Engineer: A phenylalanine sits on one of this target's strands, in a site that mixes hydrophobic and charged side chains. The protein is a putative anti-sigma regulatory factor, a serine/threonine kinase from Chlorobiaceae, and the binder is a nanobody.

The target is: MRCIFSIMPVYDLKLASSFDECRKLRDYLAVMADREGFSQAFFEELELVVKEAFVNAVRHGNGADNEDVPVMLHFDSFTDESGSILLIEVADCGNGFAMYEIENPALSSHDMKLSGRGVFLIGCFAEFMDQVCDETGCRLTLRMRPY

The starting nanobody is: QVQLVESGGGSVQAGGSLRLSCAASGNTLSDYAVGWFRQAPGKEREGVAALIEKLGVTYYADSVKGRFTVSLDNAKNTVYLQMNSLKPEDTALYYCAAVKHVSLRERLRPGAYNYWGQGTQVTVSA

Co-folded model of the target and the binder:
Amino acid sequence: MRCIFSIMPVYDLKLASSFDECRKLRDYLAVMADREGFSQAFFEELELVVKEAFVNAVRHGNGADNEDVPVMLHFDSFTDESGSILLIEVADCGNGFAMYEIENPALSSHDMKLSGRGVFLIGCFAEFMDQVCDETGCRLTLRMRPY
Amino acid sequence: QVQLVESGGGSVQAGGSLRLSCAASGNTLSDYAVGWFRQAPGKEREGVAALIEKLGVTYYADSVKGRFTVSLDNAKNTVYLQMNSLKPEDTALYYCAAVKHVSLRERLRPGAYNYWGQGTQVTVSA
């Protein structure tokens, strides 16, 4: 599906499913944070959250060594009655596992470390809003409140 | 499964207002993304507004921002589109649509929606 061009800023990012893409991710977030006026402290929280969501998408959604299947990121920044909002969507083209399944302690012993600290870090700074999985992959939606 | 019925269309002079209603049966709209779409003669269907109650967000096409407002009445299971400062270019058949899940990127894309109403005509005269 082709992206429709717009004269307004669009925060869409397509990354290869590879840990090597984390530098591109950080650079993109830095530009967005500067454009939106996010504080340095918030940017650090944002980078931690989005990096962890991206790494999870690479590791479990698209496979760690399948660089041909992209991870798609989308960001919506706006203001509501409670203040500034940032919605973050991270989508993979993996085998359709959900974040709940990654957090399940009944998974193999090798899988327990993958779900614990990363999900905890996301939960420290972001709200889990939705996760939808099917045969073609998973889409995770998070909410943060910029400052 | 949800069934959608639009109402509230009609004719109005430019600068006027109309409120469209989209009543749902079967399932609660608060569990769905709900969109308003329109199609003018000879043109493709385009997104006008979307409401995703679960996320607490509304979205608008640039052409209607500041003039149109989408809202949900949970008690009546009805989504509204308040259209103010109407222009002749707003003349179209307006559709209500719903889908269980929609990506934020595709919130105003007709192809992302599964359930559709029959449409209600809005005509704005110069």

Where do they meet?

Analyst: Numbering each chain sequentially, the nanobody's CDR2 lies against target Phe78, Met129, Asp130 and Thr141, while CDR3 covers His74, Asp76, Leu87, Glu89, Val132 and Arg139. All structures and outcomes here are computed, with none measured by experiment. Each variant is compared with the parent sequence, the best nanobody so far.

Engineer: Are His101Arg and Leu104Gln, in CDR3, tolerated without loss of affinity?

Analyst: No, predicted affinity drops. In the parent, His101 touches target Val132, and Leu104 rests on His74, Leu87 and Glu89. The variant has no reliable placement, so its contacts are unknown, but more polar side chains may suit these partly greasy spots poorly.

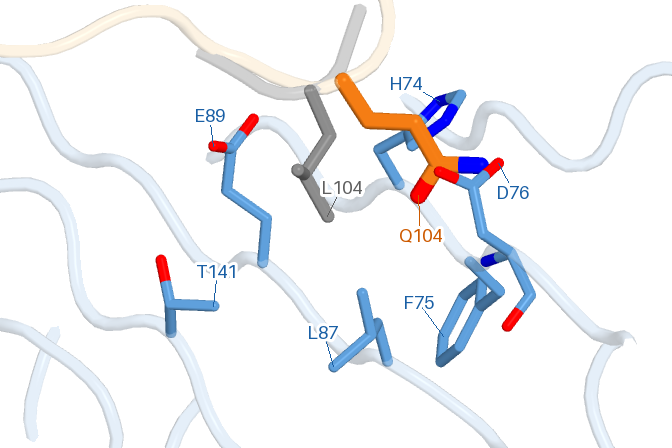
Leu104Gln overlaid on the parent's pose near target His74, Leu87 and Glu89, with the old side chain gray, the new one orange and target residues blue. In every panel, a dashed line is a polar contact in that particular model; some don't hold up in repeat predictions, and the text doesn't count them.

Engineer: Would Leu55Gly, Ser103Val and Arg107Lys bind weaker or stronger?

Analyst: Weaker, the prediction says. Glycine removes the CDR2 side chain lying on target Met129 and Thr141, valine removes a hydroxyl beside Arg139, and lysine keeps the charge that pairs with Asp76. The resulting pose is uncertain, and the three effects cannot be separated.

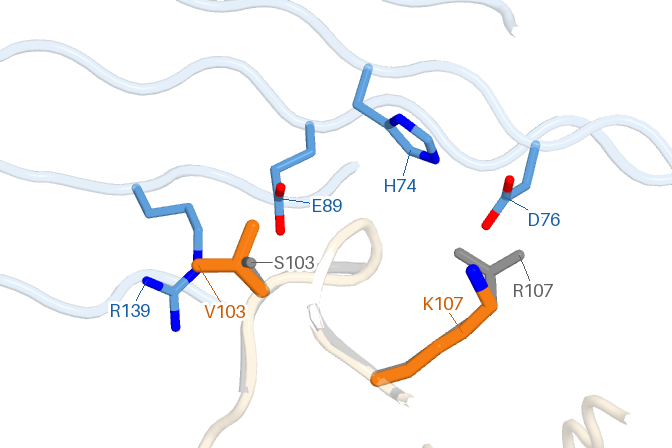
Ser103Val and Arg107Lys overlaid on the parent's pose near target Asp76 and Arg139.

Engineer: With Ser103Asp and Leu104Phe, would binding suffer?

Analyst: Yes, modelled binding suffers, and no clear arrangement emerges. Aspartate could pair with target Arg139, but acidic Glu89 is also nearby. Phenylalanine may be too bulky for the leucine's place.

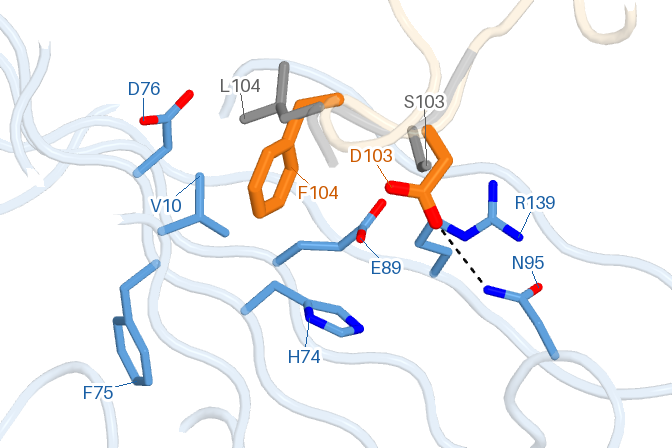
Leu104Phe and Ser103Asp near target His74, Glu89 and Arg139.

Engineer: Does affinity survive Leu55Ile and Arg105Lys?

Analyst: It is predicted to fall. Leu55 lies on target Met129 and Thr141, and Arg105 on His74. Both mutations are conservative, and without a trustworthy complex the contacts don't explain the loss.

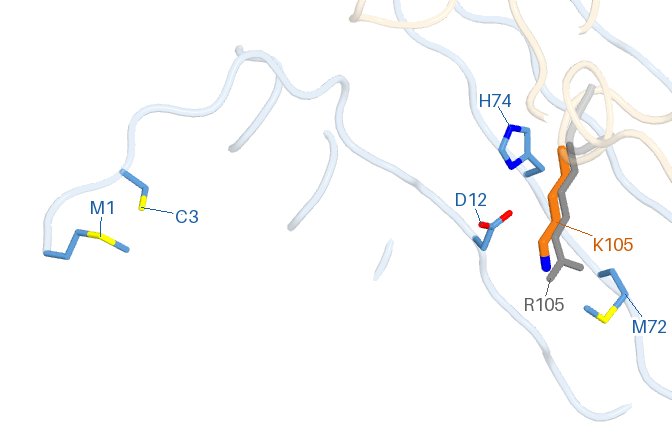
Arg105Lys near target Asp12, Met72 and His74.

Engineer: Is a variant with Leu55Met, Tyr59Thr and Ser103Tyr weaker or stronger?

Analyst: Most likely weaker, with no settled binding geometry. Threonine is probably too short for Tyr59's hydrogen bond to target Asp76. Methionine adds flexibility near Met129 and tyrosine adds bulk near Arg139, so any of them could contribute.

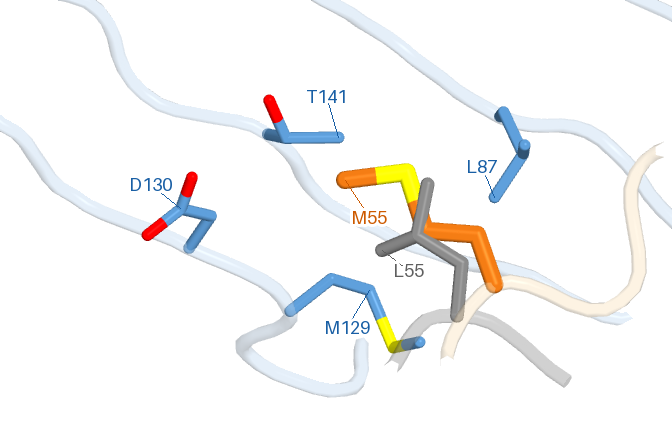
Leu55Met near target Met129, Asp130 and Thr141.

Engineer: Would Leu104Asn, Arg107Leu and Arg109Tyr hurt binding?

Analyst: Yes, they are expected to. Leucine cannot make Arg107's salt bridge to target Asp76, and asparagine offers Leu87 less hydrophobic surface. Arg109 has no consistent target contact. The variant's position is unresolved, so these remain inferences.

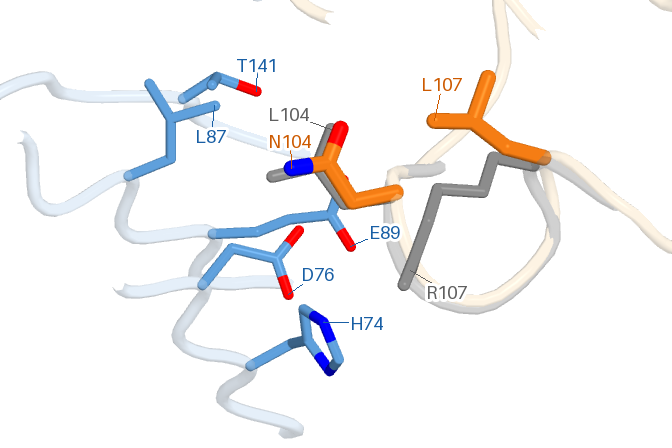
Leu104Asn and Arg107Leu overlaid on the parent's pose near target Asp76 and Leu87.

Engineer: Are Leu55Tyr, Val57Tyr and Arg107Lys tolerated?

Analyst: Yes, and predicted affinity even improves, so this becomes the parent sequence. Tyr55 keeps the leucine's contacts with target Met129 and Thr141, reaches Asp130, and hydrogen bonds to Asp130 and Thr141. Tyr57 stays on Phe78, adds Asp80 and Leu87, and hydrogen bonds to Asp80 and Arg143. Lys107 preserves the salt bridge to Asp76.

The pose shifts, costing Tyr59 its hydrogen bond to target Asp76 and Leu104 its contact with His74. Tyrosine's ring and hydroxyl plausibly suit this mixed surface, though no single mutation can take the credit.

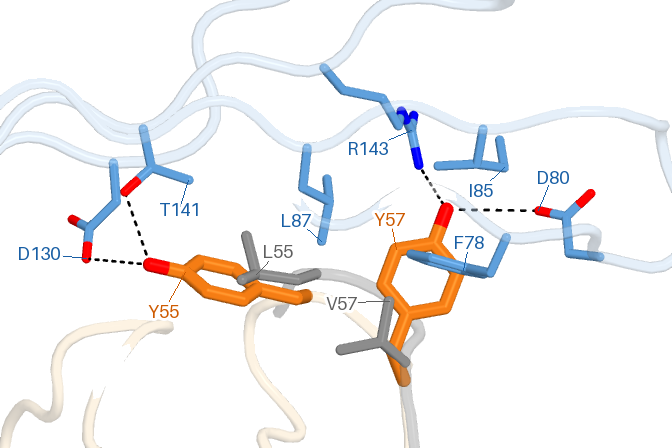
Val57Tyr and Leu55Tyr near target Phe78, Asp80, Asp130, Thr141 and Arg143.

Engineer: Would Tyr59Gln, His101Tyr and Arg105His weaken or strengthen this parent?

Analyst: Weaken it greatly, by prediction, leaving no dependable pose. Tyr59 now only grazes target Asp76 and Leu87, His101 touches Val132, and Arg105 lies against Asp12 and His74. Losing the arginine's reach and charge beside an aspartate is one possible cause.

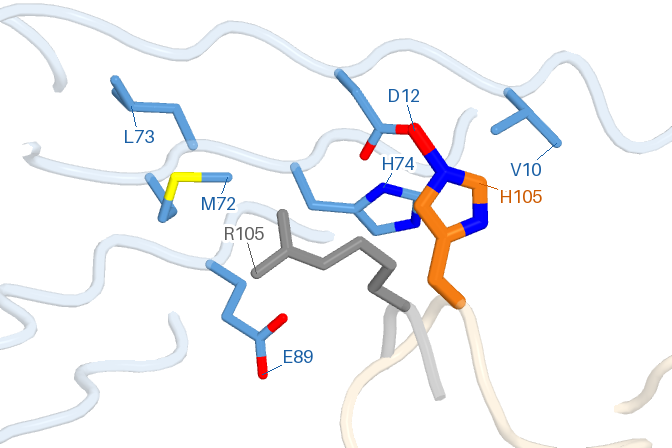
Arg105His near target Asp12 and His74.

Engineer: If Ser103Asp and Lys107Arg were made, would binding suffer?

Analyst: Yes, computed binding declines. Ser103 sits against target Arg139, and Lys107 pairs with Asp76. Arginine makes that same bridge in the starting design, so the aspartate is the likelier cause, although the variant's geometry is unclear.

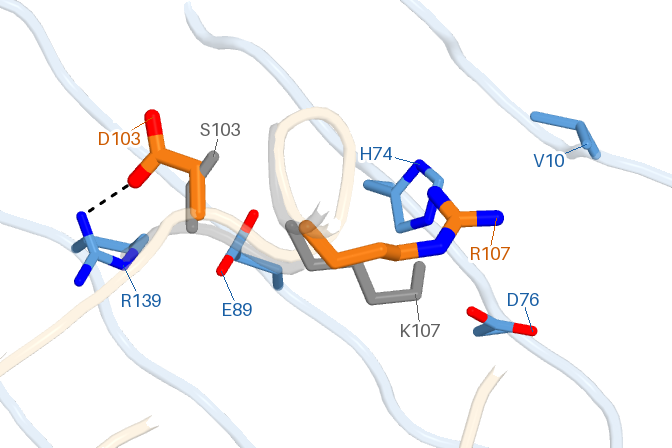
Ser103Asp and Lys107Arg near target Asp76, Glu89 and Arg139.

Engineer: Can the parent take Lys100Arg and Ser103Asp without losing affinity?

Analyst: No, modelled affinity is lost, and the placement is doubtful. Lys100, in CDR3, has no stable target contact. Every variant carrying Asp103 fares worse, perhaps through repulsion from target Glu89, but that mutation never appears alone.

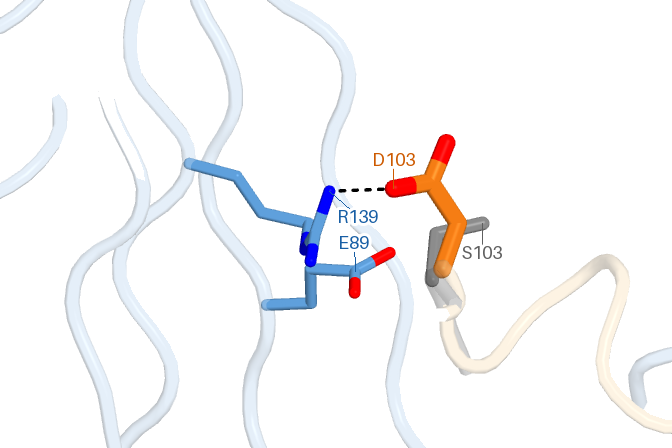
Ser103Asp near target Glu89 and Arg139.

Engineer: Weaker or stronger with Tyr57Asn, Val102Tyr and Leu104Val?

Analyst: Much weaker, most likely, with no convincing complex. Asparagine puts a polar group where Tyr57 covers target Phe78 and Leu87, and valine shortens the side chain resting on Leu87 and Glu89. Both could thin the hydrophobic contact. Val102 only brushes Arg139.

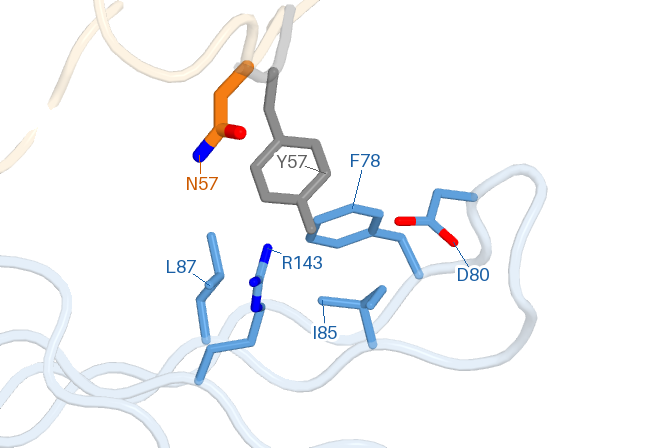
Tyr57Asn overlaid on the parent's pose near target Phe78, Asp80 and Leu87.

Engineer: Do Tyr57Thr and Leu104Phe harm binding?

Analyst: Yes, according to the prediction, which leaves the orientation open. Threonine offers target Phe78 and Leu87 little nonpolar surface. Phenylalanine is hydrophobic, but its rigid ring may fit over Leu87 and Glu89 less well than leucine.

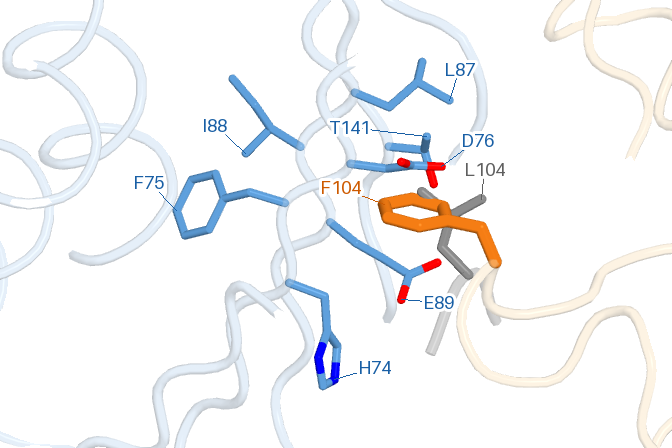
Leu104Phe near target His74, Leu87 and Glu89.

Engineer: Are Tyr57Ser, Ser103Val and Leu104Tyr tolerated?

Analyst: No, predicted affinity falls sharply, and no pose is secure. Serine probably leaves target Phe78 uncovered, while the CDR3 mutations add bulk by Arg139 and Glu89. Smaller, larger and polar replacements for Leu104 all appear in losing variants, suggesting that its shape matters.

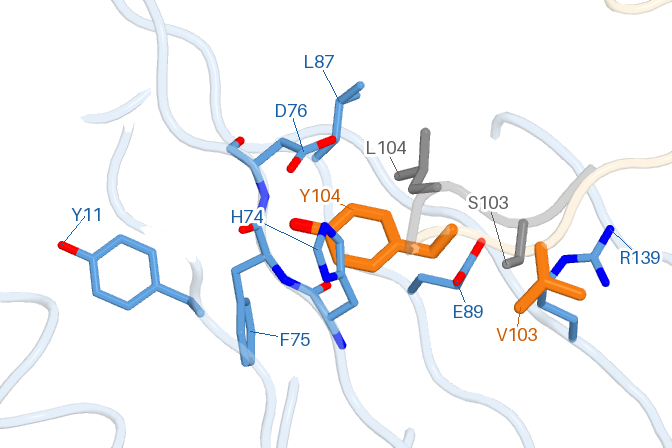
Leu104Tyr and Ser103Val overlaid on the parent's pose near target Leu87, Glu89 and Arg139.

Engineer: Would Tyr55Lys and Ser103Gly bind weaker or stronger?

Analyst: Far weaker, by computation. Lysine might pair with target Asp130, but it gives up the ring lying on Met129 and Thr141. Glycine removes the side chain touching Arg139 and may loosen CDR3. No firm structure distinguishes these explanations.

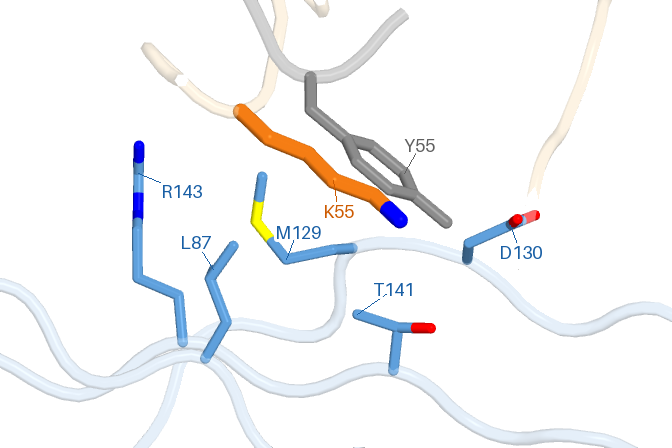
Tyr55Lys near target Met129, Asp130 and Thr141.

Engineer: Would binding suffer with Ser103Phe and Arg105Leu?

Analyst: Yes, it is expected to suffer badly, and the new contacts cannot be read reliably. Both mutations put hydrophobic groups by charged target residues, phenylalanine near Arg139 and leucine near Asp12, probably a poor match.

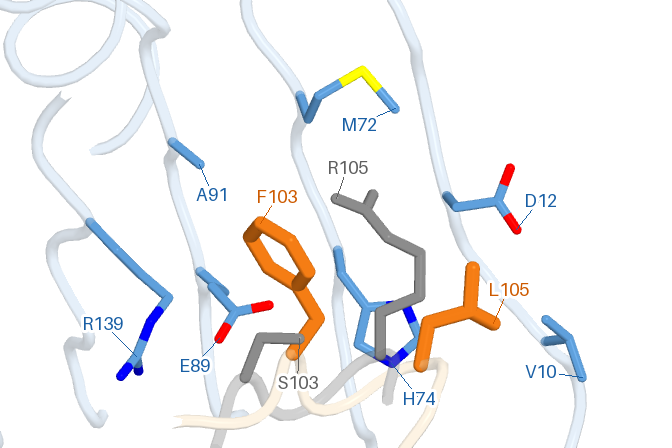
Arg105Leu and Ser103Phe near target Asp12, His74, Glu89 and Arg139.

Engineer: Does affinity hold with Arg105Ala and Lys107Thr?

Analyst: No, the predicted loss is large, with the nanobody's position undetermined. Alanine strips away the side chain against target Asp12 and His74, and threonine cannot form the salt bridge to Asp76. Removing two positive charges from this acidic stretch plausibly explains it.

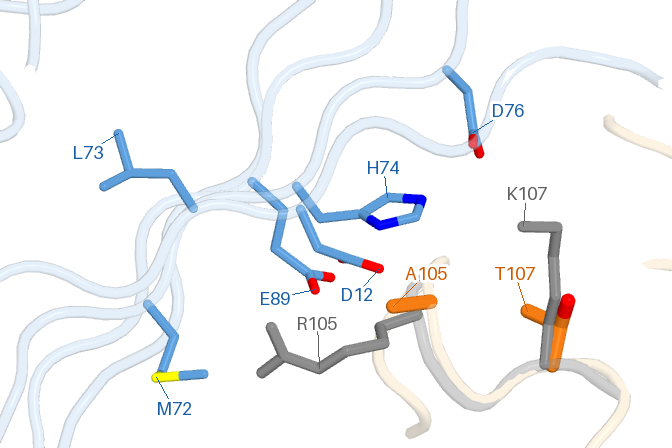
Arg105Ala and Lys107Thr overlaid on the parent's pose near target Asp12, His74 and Asp76.

Engineer: Are Lys54Arg and Tyr57Glu, in CDR2, weaker or stronger?

Analyst: Probably far weaker, and the modelled pose is unreliable. Arginine keeps the charge with which Lys54 bridges to target Asp130. Glutamate brings a negative charge to hydrophobic Phe78 and acidic Asp80, making it the stronger suspect.

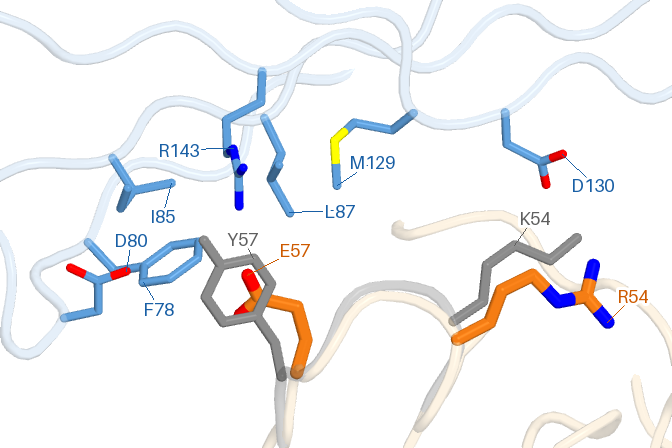
Tyr57Glu and Lys54Arg near target Phe78, Asp80 and Asp130.

Engineer: If Ala33Pro and Tyr57Val were made, would binding suffer?

Analyst: No, predicted binding improves greatly, and both are kept. Val57 gives up the tyrosine's hydrogen bonds to target Asp80 and Arg143 and nestles against Phe78, Ile85 and Leu87. Those bonds therefore look dispensable, and the losses with asparagine, threonine, serine and glutamate may reflect their polarity.

Nearby, Lys54 gains a hydrogen bond to the backbone of target Met129 but loses its packing against Asp130. Tyr55 gains contact with Leu87 and a backbone hydrogen bond to Arg143, while losing its bond to Thr141. Position 33, in CDR1, makes no lasting target contact before or after. Proline may stiffen the loop, but its share of the gain is unknown.

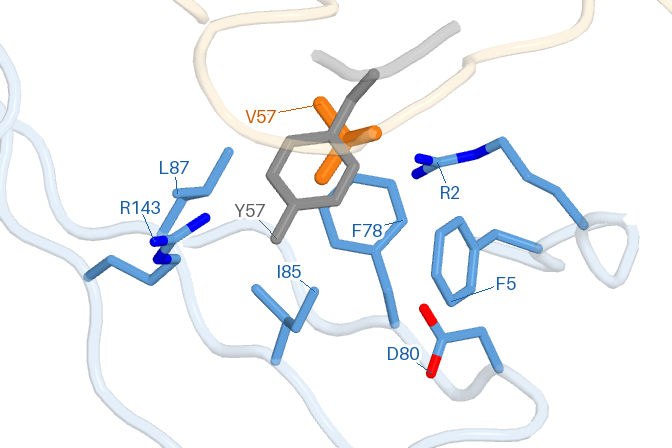
Tyr57Val near target Phe78, Ile85 and Leu87.

Engineer: Which design is best overall?

Analyst: That one, which carries Ala33Pro, Leu55Tyr and Arg107Lys, with the original valine back at 57. It is predicted to bind far better than the start, with a confidently modelled interface.

Its sequence is: QVQLVESGGGSVQAGGSLRLSCAASGNTLSDYPVGWFRQAPGKEREGVAALIEKYGVTYYADSVKGRFTVSLDNAKNTVYLQMNSLKPEDTALYYCAAVKHVSLREKLRPGAYNYWGQGTQVTVSA

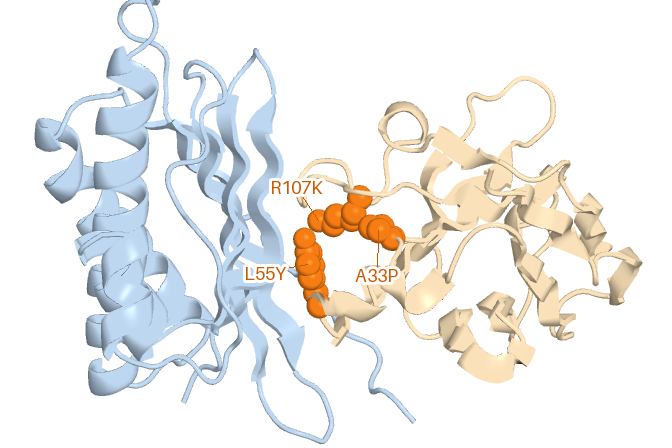
The final complex, with the target pale blue, the binder pale orange and side chains that differ from the start as orange spheres.

Engineer: What does this target want from a binder?

Analyst: The predictions favor hydrophobic contact around target Leu87, bordered by complementary charges. In the binder, that means compact Val57 on Phe78, Ile85 and Leu87; aromatic Tyr55 across Leu87, Met129, Asp130 and Thr141; and Leu104 on His74, Leu87 and Glu89, with a backbone hydrogen bond to Glu89.

Around them, binder Lys54, Arg105 and Lys107 form salt bridges with target Asp130, Asp12 and Asp76, respectively. Binder Tyr59 hydrogen bonds to Asp76, His101 to Asp130, and small, polar Ser103 to Glu89. Pro33 is worth keeping, though its role is unexplained.

The predictions disfavor small polar or acidic residues at binder position 57, acidic or bulky ones at 103, replacing Leu104, and removing the positive charges at 105 and 107. Since every variant combines mutations, each preference is an inference.